The target was an orphan protein from Vibrio.

Target sequence: MTAIYQLMELPEDFRTISLNVMSLASMLNGVNFNELRKQPTSNISLQPYWSDNVSCSSKEVLGENTSIPDIFVWLRTYLVLSSEAAKILSPYLESKGELLPIRVDDEPMYIFNCLQFGKEDLELCAKRYLNGIEDGYDTLAFDQDDVSEKLVFKSRLVGPTLFVTDEFKSLCESHKFKGLRFEPNLLAVF

Starting nanobody, numbered sequentially along the chain: QVQLQESGGGLVQAGGSLRLSCAASGRTFGIYGMGWFRQAPGKEREFVAAVDWSTGITYNADSVKGRFTISRDNAKNTVSLQMNSLKPEDTAVYYCAAADIDEYFDADENYWGQGTQVTVSS

Structure prediction before any mutation:
Amino acid sequence: MTAIYQLMELPEDFRTISLNVMSLASMLNGVNFNELRKQPTSNISLQPYWSDNVSCSSKEVLGENTSIPDIFVWLRTYLVLSSEAAKILSPYLESKGELLPIRVDDEPMYIFNCLQFGKEDLELCAKRYLNGIEDGYDTLAFDQDDVSEKLVFKSRLVGPTLFVTDEFKSLCESHKFKGLRFEPNLLAVF
Amino acid sequence: QVQLQESGGGLVQAGGSLRLSCAASGRTFGIYGMGWFRQAPGKEREFVAAVDWSTGITYNADSVKGRFTISRDNAKNTVSLQMNSLKPEDTAVYYCAAADIDEYFDADENYWGQGTQVTVSS
């Protein structure tokens, strides 16, 4: 049985990028904005629209004098990777989505656009109700046979977020990559 | 917290025009975009138009291109939607939306106004 984690940020320890979906749309080649803003669920490839002009600055989140980490979550369903992390992780990630070049403070980095979903185990998932009305889930579980080889994936049942296998966690830890929190509570908000 | 107030809705005959306005108040200095969504009875809320707050670049849904024009007035913290050549299928409640810098521009994560009804009669 493969342990599954939700990927979460470390906002007190690290910087993030200053890039939003409208600024991204302005830098891409002819992308439909309505489709771009829905990309996490529509799961479209961004490679056809990608340009040499995608650039942004970094920014502090909750800390002071922090640095850009090796790998971090951006906009819930994307990863941003340093060139070094991308070089090491590319053989594992290239079949799971797209590594899209960007520049951050004029340094080369990559956005990883995950293009796969994990199959949920609907018998183990439990819906939450608030005053008799559906309000998300109390339990989220994935089909182990489906996700054991997926490394990184999204869910169709919850809002946009990234989930990873223990293999991905171990890979990041063996290379001492900083920037990710591996959260065993798949429904954690913070 | 951002509050959004729509105005300008009403009843108009097909082929007519309306201008919607939305004023933003409160803590607006994290907003990167504003725009309009609409929801017809029994249908999901759909994107209509948006404007980038800093650059003024605009985006329109395909269904309204050439007919609707979004504009901004940064001095008044307002966004307007000029709706020309209106059709009965444009009948909906129109919602103003604003997106914070760390959020998607979508229904679950935007600030929303209360909506204004637009009815286009044939």

All structures and changes in binding described here were computed, not measured.

Changing tyrosine 32 to leucine, aspartate 52 to leucine and tyrosine 59 to histidine likely made a far poorer binder than the starting design, the first parent. In the parent, CDR1's Tyr32 lay against target Asn20, Val21 and Met22, and CDR2's Asp52 against Met22. Tyr59, also in CDR2, hydrogen-bonded to the Met22 backbone and packed against target Met22, Ala25 and Phe33. The mutant could not be placed reliably, but disturbing three neighbours of one methionine may have dismantled its pocket.

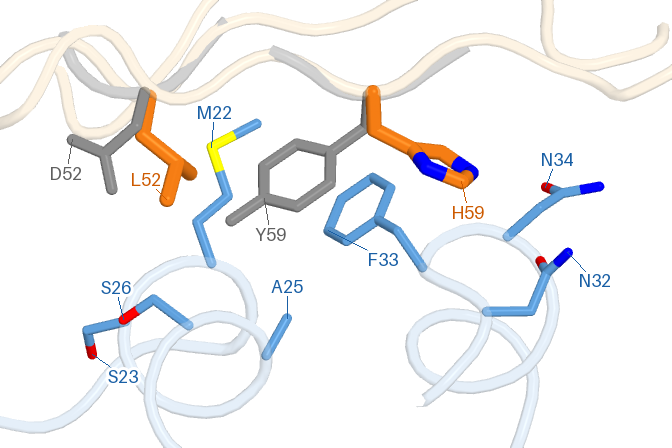
Tyrosine 59 to histidine and aspartate 52 to leucine on the parent's pose near target Met22, Ala25 and Phe33, with old side chains gray, new ones orange and target residues blue. Dashes in these pictures mark polar contacts in a single prediction; some don't hold up in repeat predictions, and the text doesn't count them.

With tyrosine 32 to leucine, aspartate 52 to glycine and glutamate 109 to tyrosine, predicted binding deteriorated sharply. No dependable pose emerged. Besides trimming two side chains around target Met22, the mutations removed the CDR3 charge that had formed a salt bridge with target Arg76. Either loss could have mattered.

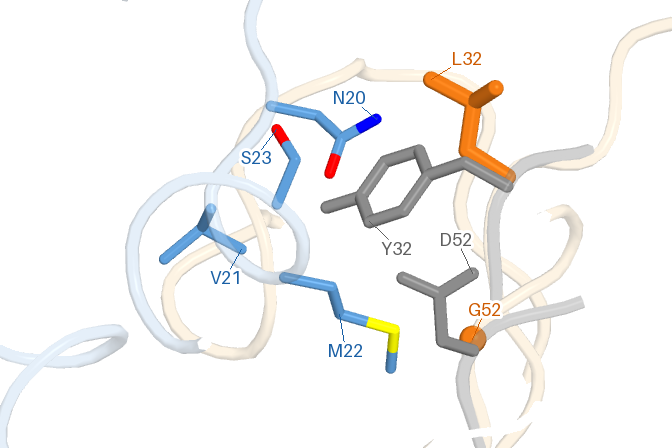
Tyrosine 32 to leucine and aspartate 52 to glycine on the parent's pose, beside target Asn20, Val21 and Met22.

The affinity expected from tyrosine 59 to arginine with phenylalanine 105 to tyrosine trailed the parent's badly. CDR3's Phe105 had packed against target Met22 and Phe33, its backbone hydrogen-bonding to target Arg37. The mutant's placement was uncertain, though a new charge and hydroxyl plausibly suited this greasy patch poorly.

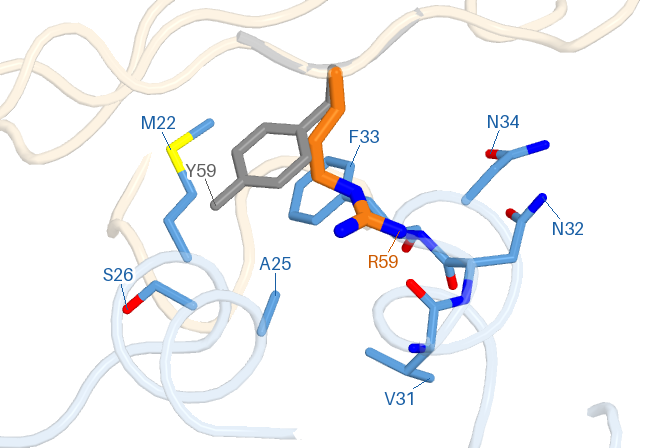
Tyrosine 59 to arginine on the parent's pose, near target Met22, Ala25 and Phe33.

Once tyrosine 32 to threonine, alanine 50 to valine and tyrosine 59 to histidine were introduced, the modelled interaction weakened greatly. CDR2's Ala50 had only grazed target Met22 and Phe33. Valine might have crowded them while the smaller replacements for the tyrosines left gaps, but there was no trustworthy pose to check.

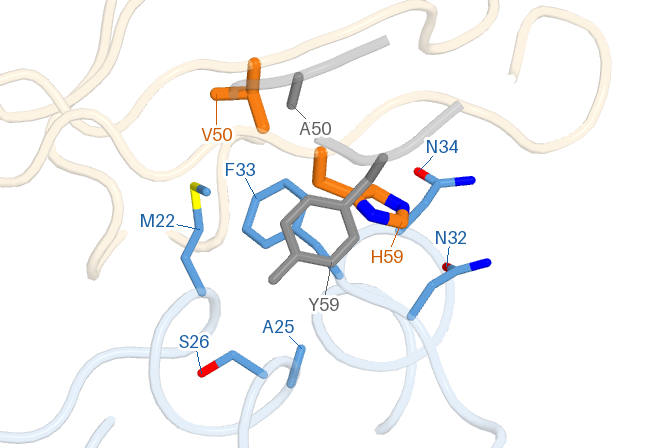
Tyrosine 59 to histidine and alanine 50 to valine, near target Met22 and Phe33.

Three CDR3 mutations, isoleucine 101 to glutamate, aspartate 106 to leucine and aspartate 108 to glutamate, conferred improved predicted binding. Ile101 had merely brushed target Ser18, Asn20 and Lys59, whereas Glu101 hydrogen-bonded to Ser18 and formed a salt bridge with Lys59. Leu106 added light contact with target Lys38 and Pro160, and position 108 made no lasting contact either way. Matching an acid to a polar, positive site seemed the likeliest benefit, though it was not tested alone. This mutant became the parent.

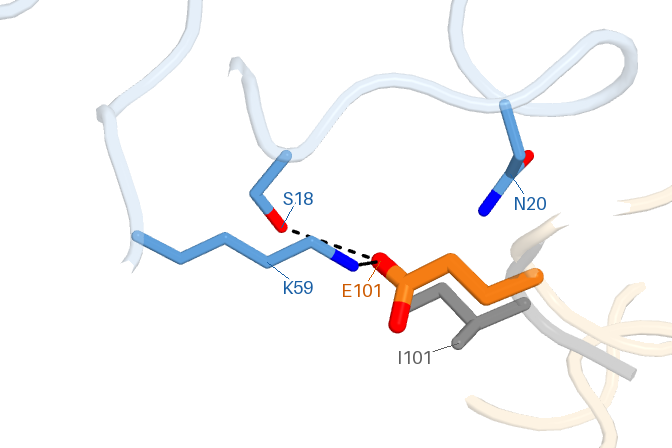
Isoleucine 101 to glutamate, beside target Ser18, Asn20 and Lys59.

The mutant combining glutamate 101 to aspartate, aspartate 102 to alanine and leucine 106 to phenylalanine was predicted to bind far worse. It had no reliable pose. Shortening one acid and removing its neighbour may have loosened the hold on target Lys59, and a rigid ring may have fitted poorly beside target Arg37 and Lys38.

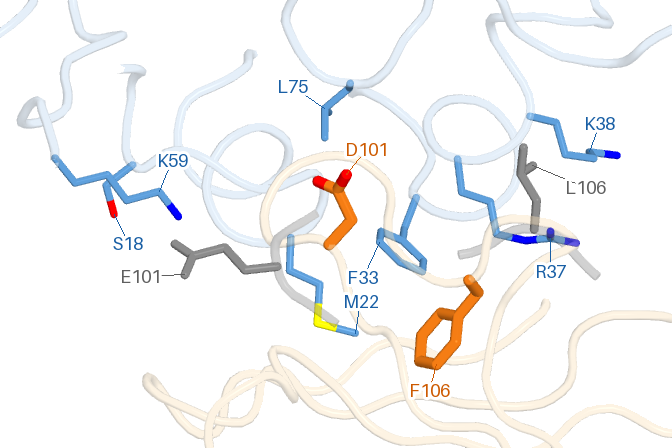
Leucine 106 to phenylalanine and glutamate 101 to aspartate on the parent's pose, with target Arg37, Lys38 and Lys59.

Glycine 33 to aspartate with tyrosine 59 to phenylalanine likely gave a much poorer binder. Phe59 still packed against target Ala25 and Phe33 but, lacking a hydroxyl, lost the hydrogen bond to the Met22 backbone. In CDR1, Asp33 pressed against Met22 where glycine had hardly reached it. The binder shifted: its Asp62 gained a hydrogen bond to target Asn32, but Tyr32 left target Asn20 and Met22, and the Glu101 salt bridge broke. Crowding or the missing hydroxyl could have been responsible.

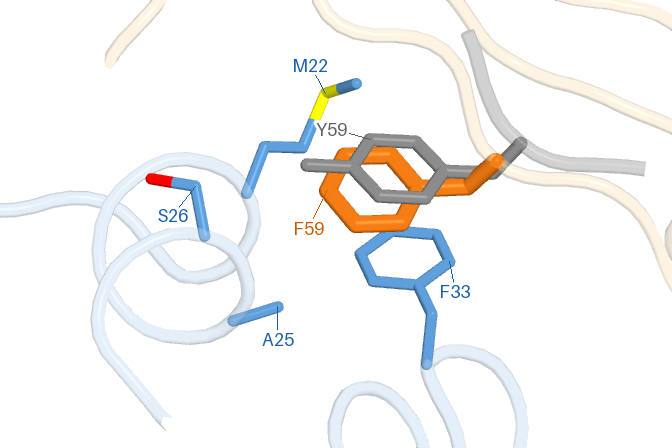
Tyrosine 59 to phenylalanine, with target Met22, Ala25 and Phe33.

With glycine 30 to serine, isoleucine 31 to leucine and tryptophan 53 to leucine, computed binding held roughly steady. None of these CDR1 and CDR2 positions touched the target consistently before or after, which probably explained their tolerance. The parent was kept.

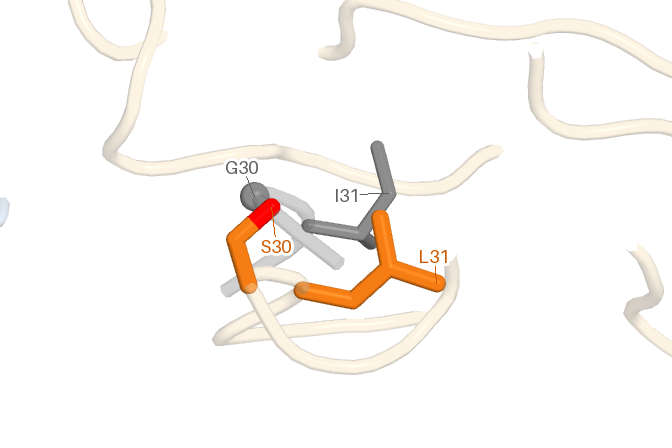
Glycine 30 to serine and isoleucine 31 to leucine, with no target residue near enough to draw.

The predicted affinity conferred by aspartate 52 to asparagine, tyrosine 104 to leucine and glutamate 109 to aspartate fell below the parent's. Asn52 still met target Met22, and Asp109 kept the salt bridge to target Arg76. In CDR3, Leu104 retained the tyrosine's packing against target Val21, Pro40 and Leu75 but missed Tyr78, while binder Tyr59 lost contact with target Ala25. Thinner packing may have accounted for the decline.

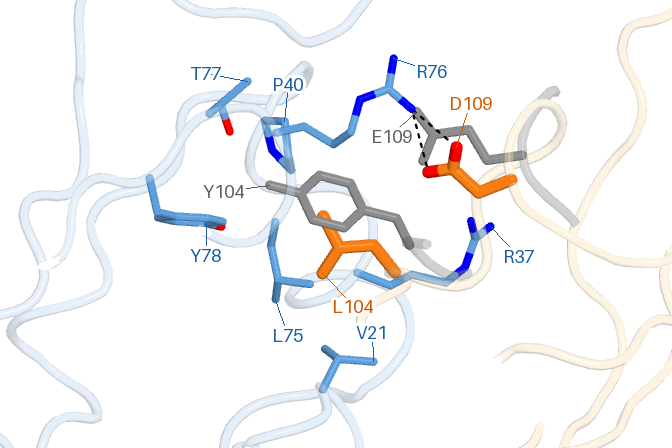
Tyrosine 104 to leucine and glutamate 109 to aspartate, with target Pro40, Leu75, Arg76 and Tyr78.

After tyrosine 32 to leucine, aspartate 52 to asparagine and isoleucine 57 to leucine, the modelled interaction weakened severely, and no convincing pose remained. CDR2's Ile57 had only skimmed target Ser26, and Asn52 had been compatible with a pose in the previous mutant. Suspicion therefore fell mainly on losing the Tyr32 ring from target Asn20 and Met22.

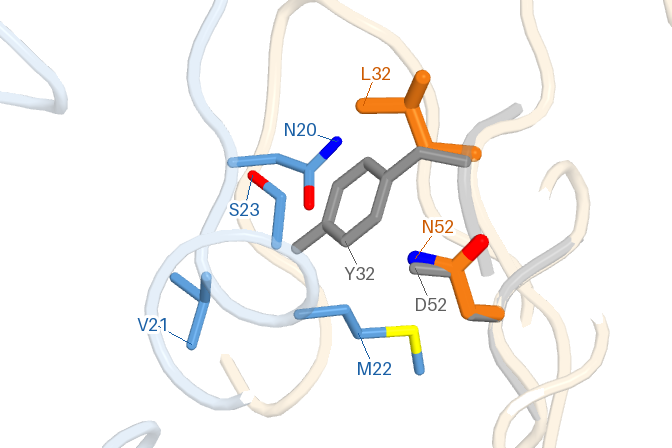
Tyrosine 32 to leucine and aspartate 52 to asparagine on the parent's pose, near target Asn20 and Met22.

Aspartate 52 to asparagine with tyrosine 104 to glycine conferred essentially no change in predicted binding. Asn52 now only grazed target Met22, and the Tyr104 packing vanished, but CDR3 found other contacts. Gly104 and Glu103 made backbone-to-backbone hydrogen bonds with target Met22 and Val21 respectively, Glu101 gained a backbone hydrogen bond to target Asn20, and Leu106 packed against target Leu75. Glycine's flexibility may have allowed a compensation unavailable to leucine. The parent stayed.

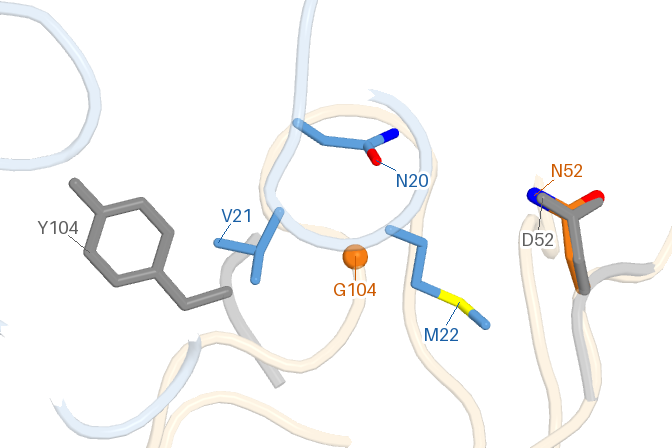
Tyrosine 104 to glycine and aspartate 52 to asparagine, with the parent laid onto the new pose beside target Asn20, Val21 and Met22.

The mutant carrying aspartate 52 to isoleucine, tyrosine 59 to leucine and tyrosine 104 to methionine was expected to bind far worse. Its position on the target was unresolved. Leu59 could not supply the side-chain hydrogen bond to target Met22, and two rings were gone, suggesting that hydrophobicity alone did not replace shape and polar anchoring.

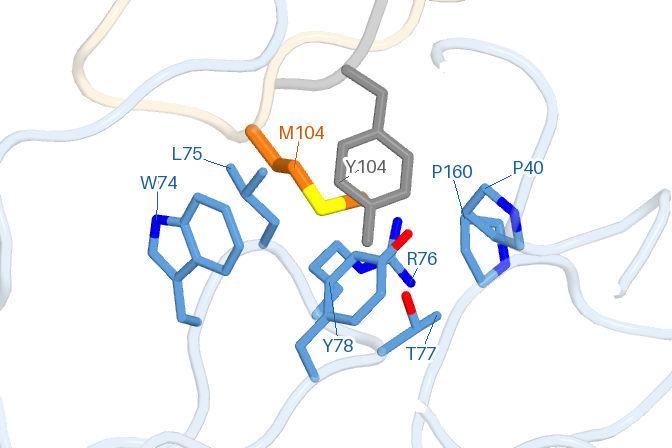
Tyrosine 104 to methionine on the parent's pose, near target Pro40, Leu75 and Tyr78.

Alanine 50 to asparagine with aspartate 52 to asparagine likely produced a far poorer binder, with no credible pose. Since Asn52 had been tolerated alongside Gly104, the stronger suspect was Asn50, a larger, polar residue close to hydrophobic target Met22 and Phe33.

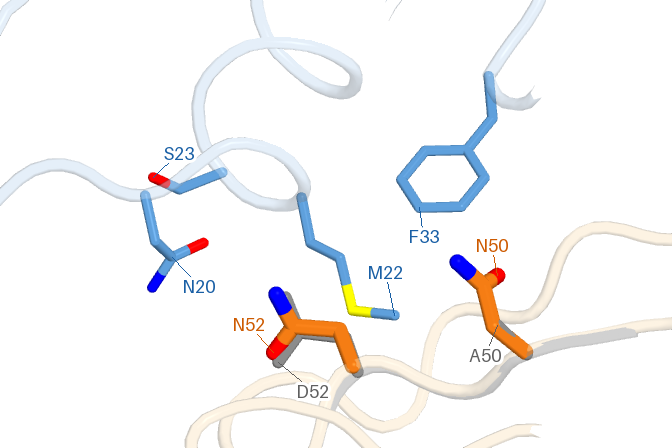
Aspartate 52 and alanine 50 each changed to asparagine on the parent's pose, near target Met22 and Phe33.

With aspartate 102 to asparagine and alanine 107 to aspartate, both in CDR3, predicted binding improved. Asp102 had lightly touched target Lys59, while Asn102 brushed target Leu75 and Arg76 instead. Asp107 just reached target Arg37, where alanine had made no steady contact. Relocating a negative charge toward that arginine may have helped, but such faint contacts did not really explain the gain. This mutant became the parent.

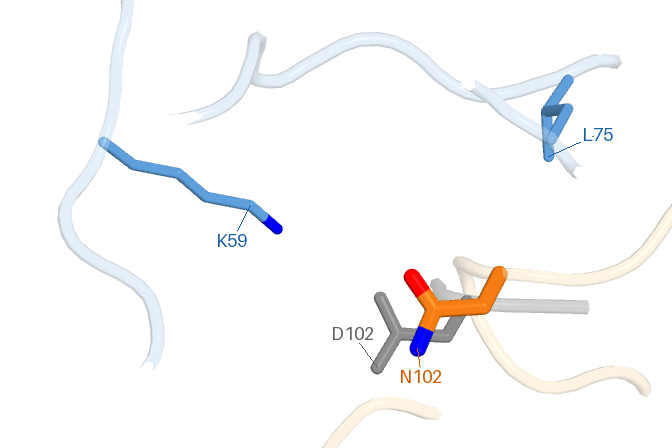
Aspartate 102 to asparagine, with target Lys59 and Leu75.

The affinity computed for tyrosine 59 to tryptophan, glutamate 101 to aspartate and phenylalanine 105 to tryptophan fell far short of the parent's. Trp59 reached target Ser26 and Asn32 but lost both packing and hydrogen bonding with Met22. Trp105 also left Met22, though it kept target Phe33 and Arg37. The shorter Asp101 no longer bridged to target Lys59. Binder Tyr104 lost target Arg37 and its hydrogen bond to Thr77, and Leu106 lost target Lys38. The larger rings apparently fitted less well around the methionine.

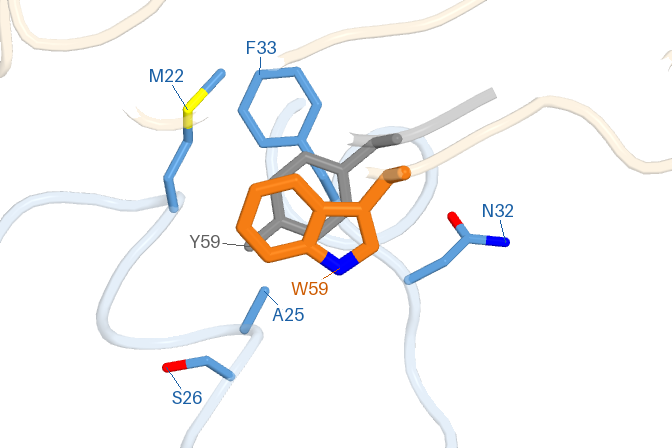
Tyrosine 59 to tryptophan, with target Met22, Ser26, Asn32 and Phe33.

Once tyrosine 32 to aspartate, glutamate 101 to proline and leucine 106 to glycine were introduced, the predicted interaction weakened greatly. Asp32 scarcely reached target Asn20 and Met22, Pro101 gave up the salt bridge to target Lys59, and Gly106 lost the packing against target Lys38 and Pro160. Binder Tyr104 also let go of target Arg37, Thr77 and Tyr78, suggesting that the damage spread along CDR3.

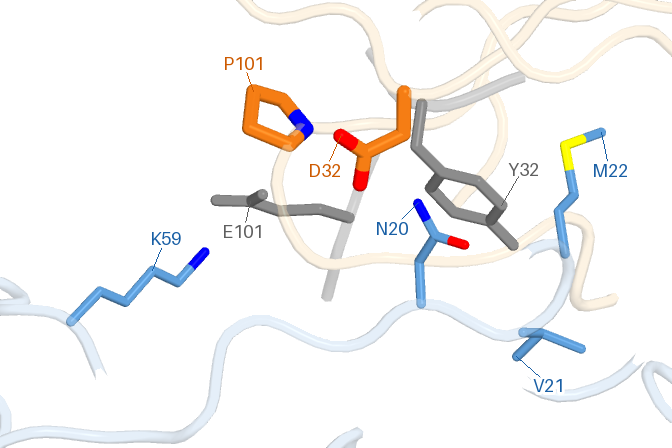
Tyrosine 32 to aspartate and glutamate 101 to proline, with target Asn20, Met22 and Lys59.

The best design carried Glu101, Asn102, Leu106, Asp107 and Glu108. It had a confidently modelled interface and was predicted to bind better than the start.

Final sequence: QVQLQESGGGLVQAGGSLRLSCAASGRTFGIYGMGWFRQAPGKEREFVAAVDWSTGITYNADSVKGRFTISRDNAKNTVSLQMNSLKPEDTAVYYCAAADENEYFLDEENYWGQGTQVTVSS

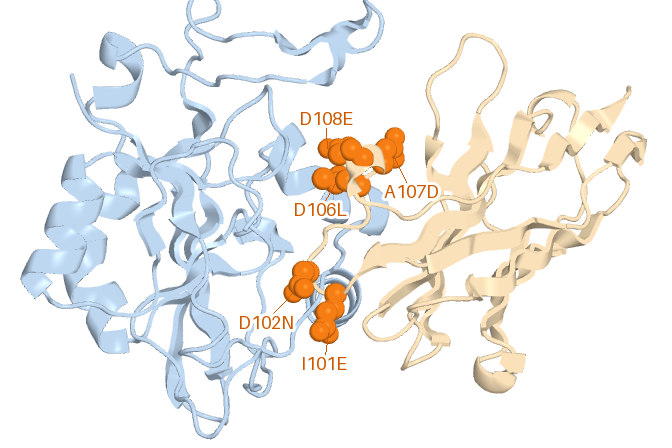
The final complex, with the target pale blue, the binder pale orange and side chains that differ from the start as orange spheres.

The predictions favored a snug aromatic surround for target Met22 and Phe33, built from binder Tyr32, Tyr59 and Phe105, with the Tyr59 hydroxyl available to the Met22 backbone. Every mutant that altered one of these three fared far worse, although none was changed alone. Small residues at binder positions 33 and 50 appeared safest, and position 52 accepted aspartate or, in one setting, asparagine. Framework Phe37 and Phe47, never varied, packed against target Arg37 and against Phe33 and Asn34, respectively.

In CDR3, the predictions favored glutamate at 101, long enough to reach target Lys59, an acid at 109 for target Arg76, and leucine at 106 against target Lys38 and Pro160, together with the Asn102 and Asp107 pair. Tyr104 packed broadly and hydrogen-bonded to target Thr77, though a glycine mutant matched its parent through new backbone contacts. Binder positions 30, 31 and 53 offered room to vary. The changes to avoid, on these predictions, were shortening Glu101, swapping the rings around target Met22 for smaller or larger side chains, and adding bulk or new charge to that pocket.